An isoleucine in a surface loop marked this site on the target, a DsrE family protein from Pseudonocardia. Around it lay a hydrophobic patch bordered by charged residues, and the binder was a helical miniprotein of 73 residues.

Target sequence: MSSDRPVRVVVQHDTIDRDAVRAVTNLLRALPGARVRLVLHGPAVLTSRADLTELDDLPPEAEVVACRTALRDRGIDPADLRPDVGTVPSGVAEVVQLQHDGWSYLRV

Starting binder: SSSSSSSSEIFNEMYLLVLEIRSEWRRSGRLDDEKVERLRELFREAEAQGLDDSDDPEELFALAMEIFDEYAS

The two are predicted to dock like this:
């Protein structure tokens, strides 16, 4: 069996401050090998645009997804997203599904 | 009035301006005069509507104030 089940954390973030980047960075430093998925919804999806620098410092091993409903509500074309940001139909549904699948939850 | 923005429209434009201003600042060390002035207009409009006392998006107003402080220095 792989070396213990890795910690899996879903991080929910809905504002544009840098707290999510700091929190994910600190989390991965404290729990090496953890799988972290950052779910952006609400205004936070604005940080996923390729022409902005708010996610530049995010550890590359972190997974990032943006809520498509929030993108659509804000007129953000998915083609304009950073290449490292995926999308999900609904950010809140993603957070619920991952918790159902056994992920730890953190809101920042 | 019909030209007044709703609270969500004011917040969305403020969020975008904050991000654009900070991205330029990180890239070049410069603050775009027109974007800072537009952000200040929206901040004043939000204050006039009492929106700066709301717990919901409290971080937005703090981020705007940081930009204003940096711009004035």
């Amino acid at each position: 069996m792989s070396s213990d089940r890795p910690v899996r954390v879903v991080v929910q973030h809905d504002t544009i401050d840098r707290d999510a980047v700091r929190a994910v960075t600190n989390l991965l430093r404290a729990l090496p090998g953890a799988r972290v998925r950052l779910v952006l919804h609400g205004p936070a999806v604005l940080t996923s645009r390729a022409d902005l620098t708010e996610l530049d410092d995010l550890p590359p091993e972190a997974e990032v997804v943006a809520c498509r409903t929030a993108l659509r509500d804000r007129g953000i074309d998915p083609a304009d997203l950073r290449p490292d940001v995926g999308t999900v139909p609904s950010g809140v549904a993603e957070v619920v599904q991952l918790q159902h699948d056994g992920w730890s939850y953190l809101r920042v | 009035s019909s030209s007044s923005s709703s609270s969500s429209e004011i917040f969305n434009e403020m969020y975008l301006l904050v991000l654009e201003i900070r991205s330029e600042w990180r890239r070049s060390g410069r603050l775009d005069d027109e974007k800072v002035e537009r952000l200040r207009e929206l901040f004043r409009e939000a204050e006039a509507q009492g929106l700066d006392d709301s717990d919901d998006p409290e971080e937005l107003f703090a981020l705007a104030m940081e930009i204003f402080d940096e711009y004035a220095s």

All structures and outcomes here were computed, and none was measured. At the start, the binder's first helix lay across target Ile16, Pro43, Leu46, Thr47 and Leu52, while its third helix met target Ile16 and Asp17. Each step mutated the best binder so far, the incumbent, and was compared with it.

## Step 1: Tyr15Asp, Glu20Asp, Glu59Lys

Binder Tyr15 rested against target Ile16, Pro43 and Leu46, Glu20 grazed target Leu52, and Glu59 sat near the like-charged target Asp17. The combination was predicted to be damaging. No reliable pose emerged, perhaps because a charged aspartate replaced an aromatic ring on a hydrophobic surface.

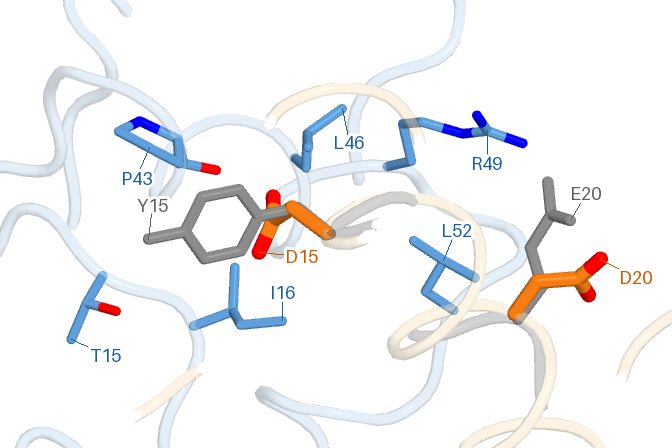
Tyr15Asp and Glu20Asp laid onto the earlier pose near target Ile16, Pro43, Leu46 and Leu52, with old side chains gray, new ones orange and target residues blue. In every panel, a dashed line is a polar contact in that particular model; the discussion ignores those that don't recur across predictions.

## Step 2: Pro57Ala

Pro57, in the binder's third helix, had no steady contact with the target. Predicted affinity rose sharply, and this variant became the incumbent. Ala57 also stayed off the target, but nearby Glu59 now leaned against target Asp17. Alanine restores the backbone NH that proline lacks, so it may have helped the helix settle into place.

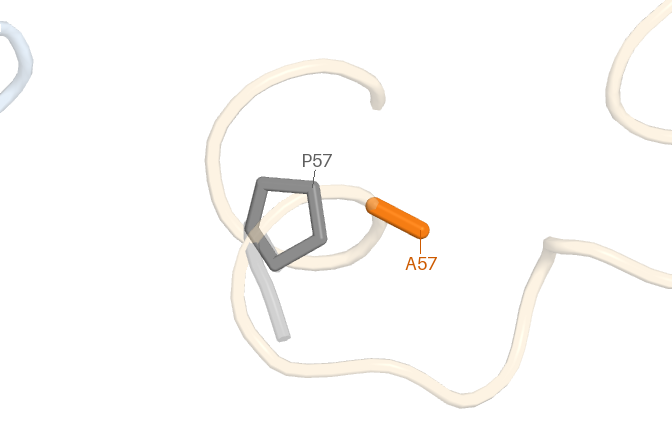
Pro57Ala, with the old binder laid onto the new pose and no target residue close enough to draw.

## Step 3: Leu19Met, Glu59Arg

Binder Leu19 nestled among target Ile16, Leu46, Thr47, Leu52 and Glu54. Glu59 touched target Thr15 and Asp17 and hydrogen-bonded to the backbone of target Ile16 and Asp17. The pair scored far below the incumbent and could not be placed with confidence. Flexible methionine may have fitted less snugly than leucine, or arginine may have broken the backbone bonds despite its complementary charge.

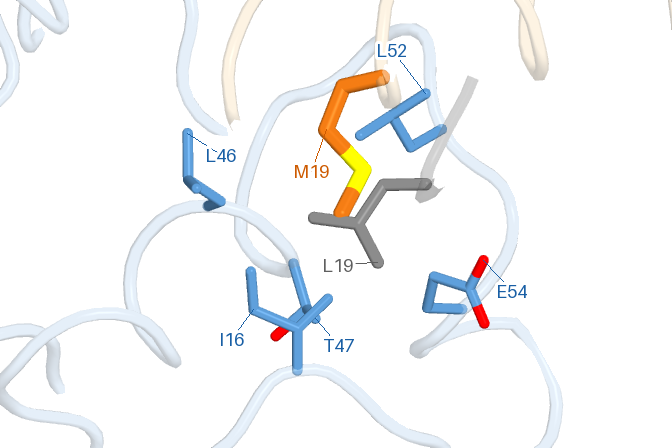
Leu19Met among target Ile16, Leu46, Thr47, Leu52 and Glu54.

## Step 4: Tyr15Met, Ser23Tyr, Glu59Leu

Binder Tyr15 covered target Ile16, Pro43 and Leu46, Ser23 touched target Leu52 and hydrogen-bonded to Thr53, and Glu59 held the backbone of the target's Ile16 loop. The calculation strongly disfavored the variant, whose position was left uncertain. Tyrosine was possibly too large for serine's place, and leucine's side chain cannot form hydrogen bonds.

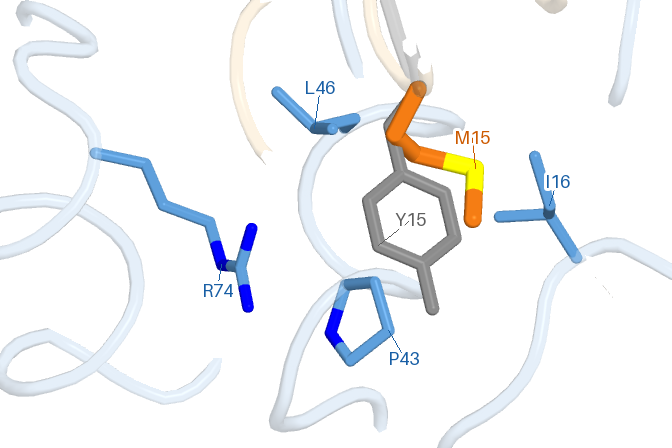
Tyr15Met laid onto the earlier pose beside target Ile16, Pro43, Leu46 and Arg74.

## Step 5: Asn12Leu, Leu16Arg, Glu59Arg

Binder Asn12 hydrogen-bonded to target Arg74, Leu16 lay against target Arg49, and Glu59 met the target's Ile16 loop. The modelled interaction got much weaker, with no dependable binding mode. Arginine at binder position 16 would face another positive charge, one plausible cause among the three mutations.

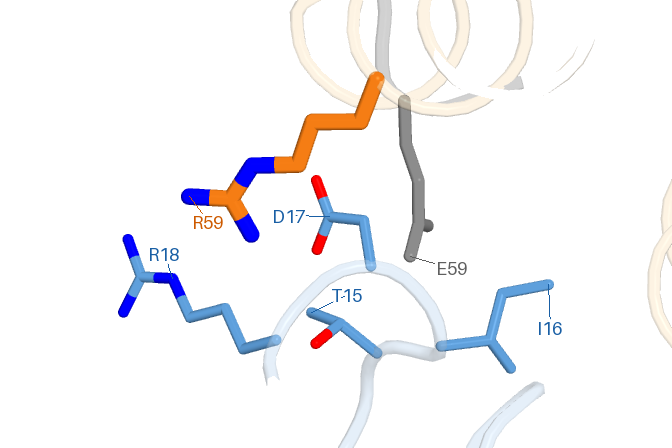
Glu59Arg laid onto the earlier pose near target Thr15, Ile16, Asp17 and Arg18.

## Step 6: Leu16Thr, Glu20Asp, Arg22Trp

Binder Leu16 and Glu20 both met target Arg49, the latter through a salt bridge. Arg22 bonded to the backbone of target Ile16 and paired with target Glu54. Predicted affinity fell steeply, and the pose was unresolved. The shorter side chains may not have reached target Arg49, and tryptophan could not supply arginine's charge.

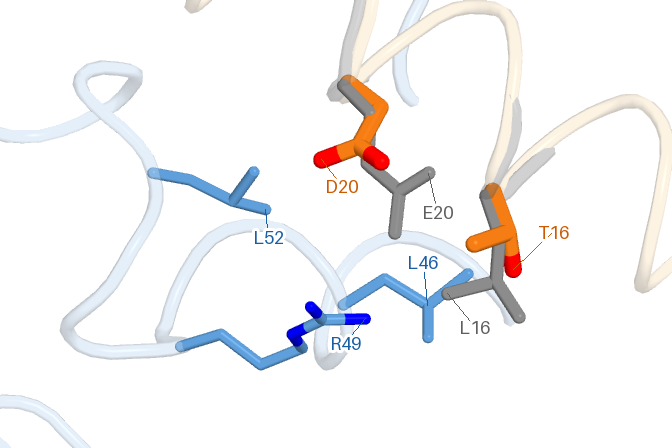
Leu16Thr and Glu20Asp laid onto the earlier pose near target Leu46, Arg49 and Leu52.

## Step 7: Val18Leu, Leu19Met, Arg27Trp

Binder Val18 touched target Ile16, Leu19 occupied the middle of the patch, and Arg27 leaned on target Thr53. Together the mutations were predicted to be very damaging. No trustworthy complex formed, which suggested that hydrophobicity could not stand in for shape, although no single mutation could be blamed.

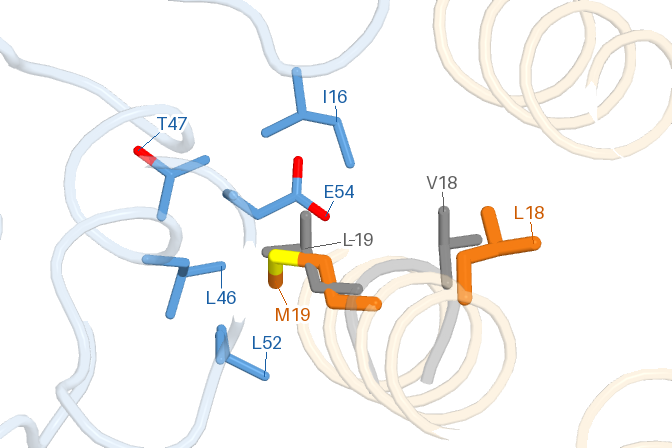
Leu19Met and Val18Leu laid onto the earlier pose near target Ile16, Leu46, Thr47, Leu52 and Glu54.

## Step 8: Ile21Ser, Gln49Arg, Asp56Glu

These binder residues, one in each helix, made no lasting contact with the target. The variant scored above the incumbent and replaced it. The new side chains stayed clear of the target too, so contacts did not explain the gain.

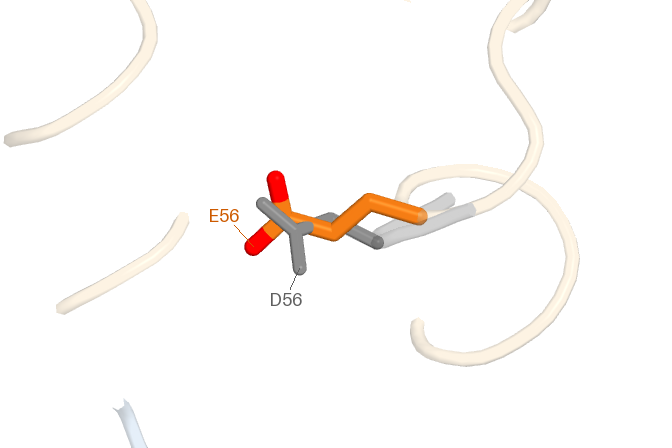
Asp56Glu, with no target residue near enough to show.

## Step 9: Asn12Asp, Leu19Asn, Leu63Asp

Binder Asn12 bonded to target Arg74, Leu19 filled the central patch, and Leu63 lay against target Ile16 and Asp17. The modelled interaction weakened greatly, and no convincing pose remained. Both leucines had covered target Ile16, so polar replacements probably cost hydrophobic burial, while Asp63 may also have been repelled by target Asp17.

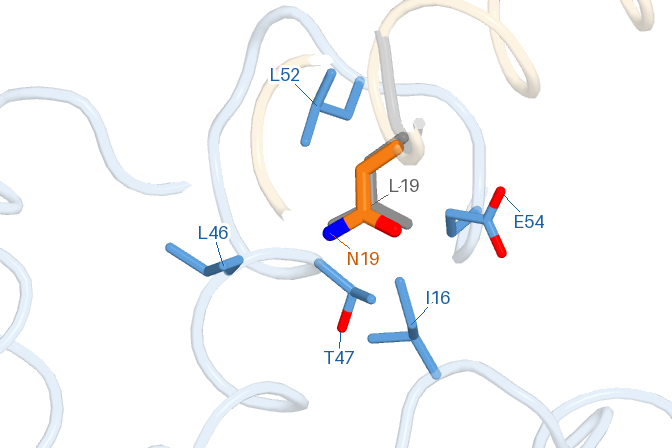
Leu19Asn laid onto the earlier pose among target Ile16, Leu46, Thr47, Leu52 and Glu54.

## Step 10: Tyr15Phe, Leu19Ala, Leu63Val

Binder Tyr15, Leu19 and Leu63 all touched target Ile16. This set was heavily disfavored by the calculation, which found no reliable placement. Each replacement was nonpolar but smaller, and the likely result was empty space, especially at position 19.

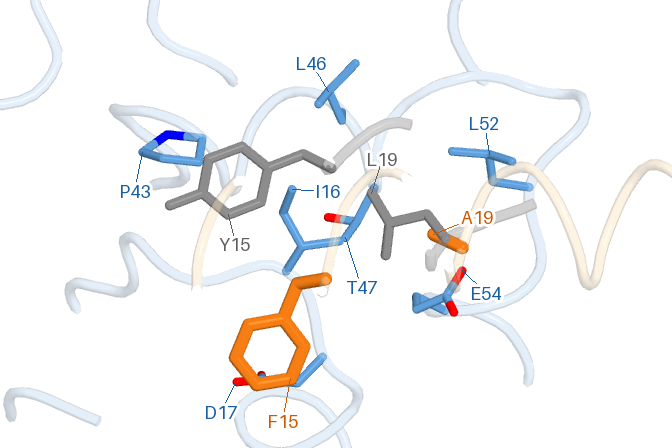
Leu19Ala and Tyr15Phe near target Ile16, Pro43, Leu46, Thr47 and Leu52.

## Step 11: Ser4Asp, Asn12Thr, Ser23Thr

Binder Ser4 lay in a loop with no steady target contact, Asn12 bonded to target Arg74, and Ser23 touched target Leu52 and bonded to Thr53. The mutations were predicted to be advantageous, and all three were carried forward. Thr12 still touched target Arg74, without the hydrogen bond, and Thr23 kept target Leu52 and the bond to the Thr53 backbone. Asp4 made no contact, and binder Arg27 lost a bond to the backbone of target Asp51. Threonine's extra methyl at position 23 may have improved the fit, but the contacts did not clearly account for the gain.

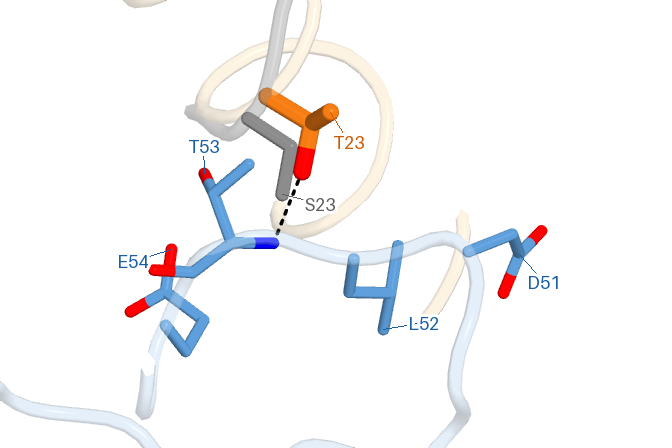
Ser23Thr beside target Asp51, Leu52, Thr53 and Glu54.

## Step 12: Leu16Phe, Arg26Asn, Glu59Leu

Binder Leu16 touched target Leu46 and Arg49, Arg26 bonded to target Thr53 and paired with Asp57, and Glu59 lay by target Thr15 and Asp17. The variant scored far below the incumbent. Its pose was uncertain, possibly because phenylalanine crowded the interface or asparagine lacked arginine's reach and charge.

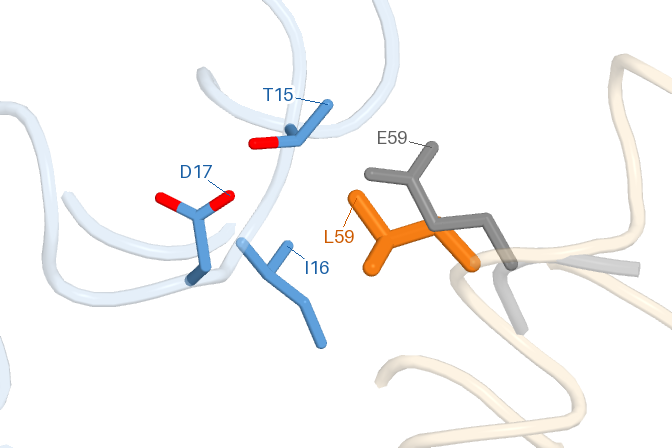
Glu59Leu laid onto the earlier pose near target Thr15, Ile16 and Asp17.

## Step 13: Glu59Val

Binder Glu59 touched target Thr15 and sat close to the negative charge of target Asp17. Predicted affinity fell. Val59 made no steady contact, and binder Arg22 lost its bond to the backbone of target Ile16. Glutamate apparently helped organize this corner despite the like charge, which also fitted the losses in variants carrying lysine, arginine or leucine here.

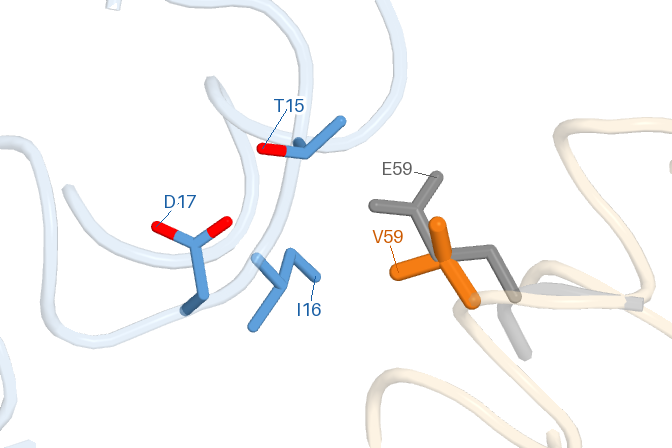
Glu59Val near target Thr15, Ile16 and Asp17.

## Step 14: Val18Trp, Arg22Asn

Binder Val18 touched target Ile16, while Arg22 bonded to that residue's backbone and paired with target Glu54. The calculation disfavored the pair by a wide margin and gave no credible pose. Tryptophan may have been too bulky, and short, neutral asparagine was unlikely to link the two target loops.

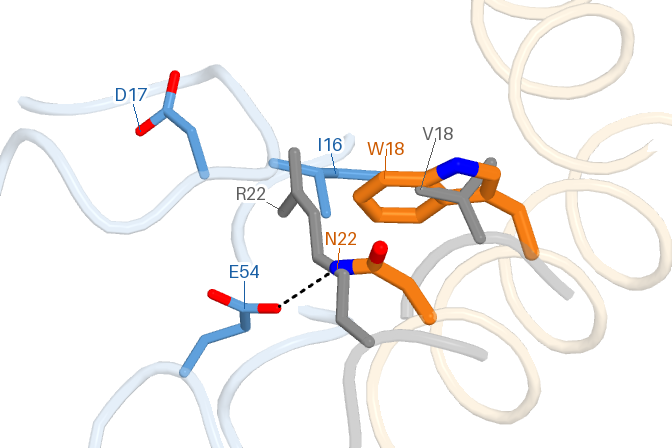
Arg22Asn and Val18Trp near target Ile16, Asp17 and Glu54.

## Step 15: Tyr15His, Arg26Val

Binder Tyr15 covered target Ile16, Pro43 and Leu46, and Arg26 engaged target Thr53 and Asp57. The modelled interaction became far weaker. His15 kept the same neighbors, but Val26 only brushed target Thr53, and binder Arg22 lost its backbone bond to target Ile16. The missing polar links were a likely cause, though histidine's smaller, more polar ring may have contributed.

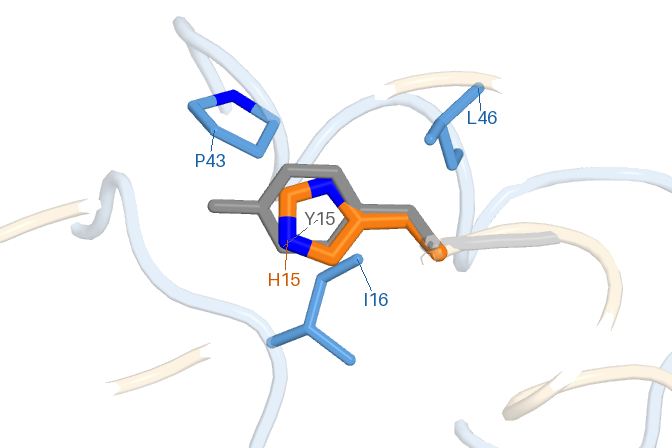
Tyr15His against target Ile16, Pro43 and Leu46.

## Step 16: Phe11Ile, Glu24Asp

Both residues sat in the binder's first helix without steady target contacts. The calculation favored the variant, which became the incumbent. Neither new side chain engaged the target, leaving the gain unexplained by contacts.

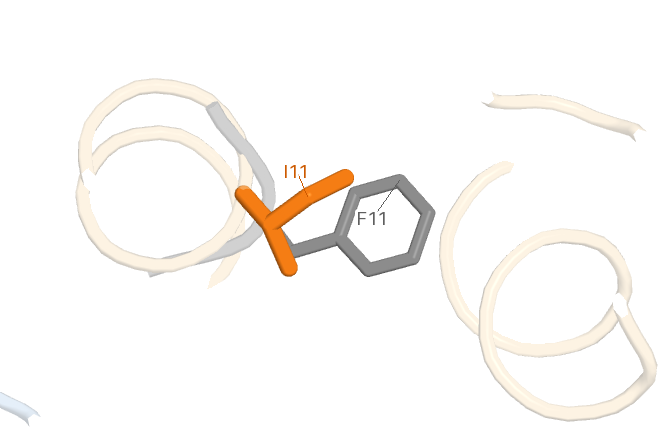
Phe11Ile, with no target residue close enough to draw.

## Step 17: Asp55Ser

Asp55, in the binder's third helix, had no regular contact with the target. The mutation was predicted to be tolerated, scoring about level with the incumbent, and was not kept. Ser55 likewise stayed off the interface.

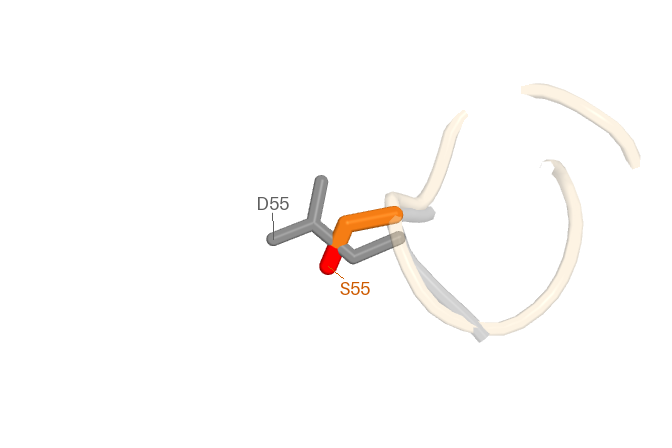
Asp55Ser, with no target residue within drawing range.

## The resulting binder

The best design came from step 16 and carried the mutations of steps 2, 8, 11 and 16. It scored far above the start, and its interface was predicted with confidence.

Final binder: SSSDSSSSEIITEMYLLVLESRTDWRRSGRLDDEKVERLRELFREAEARGLDDSDEAEELFALAMEIFDEYAS

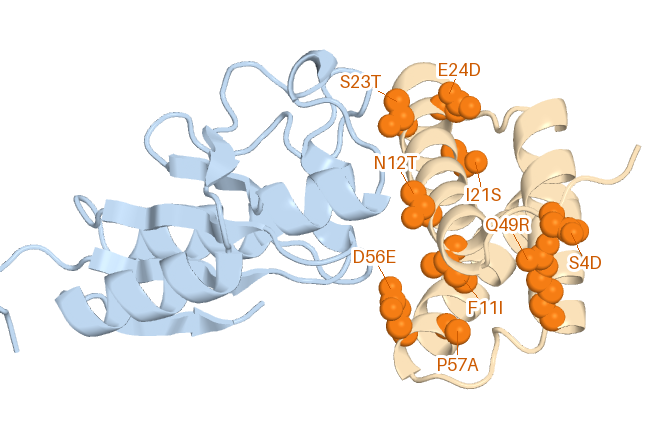
The final complex, with the target pale blue, the binder pale orange and side chains that differ from the start as orange spheres.

The predictions favored a hydrophobic center of binder Tyr15, Leu19 and Leu63 around target Ile16, with Leu16 against target Leu46 and Arg49. Variants that shrank, reshaped or polarized these residues all scored lower, though always with other mutations present.

At the rim, the models favored long charged side chains: binder Arg22 for the target's Ile16 backbone and Glu54, Arg26 for target Thr53 and Glu54, and Glu20 for target Arg49. Threonine suited binder position 23, beside target Leu52 and Thr53, and position 12, beside target Arg74. Glutamate remained the preferred residue at binder position 59, even next to target Asp17.

Off the interface, alanine in place of binder Pro57 gave the one large predicted gain. The calculations argued against charge in the hydrophobic center, bulky aromatics at binder positions 16, 18 and 23, and short neutral replacements for Arg22, Arg26 or Glu59.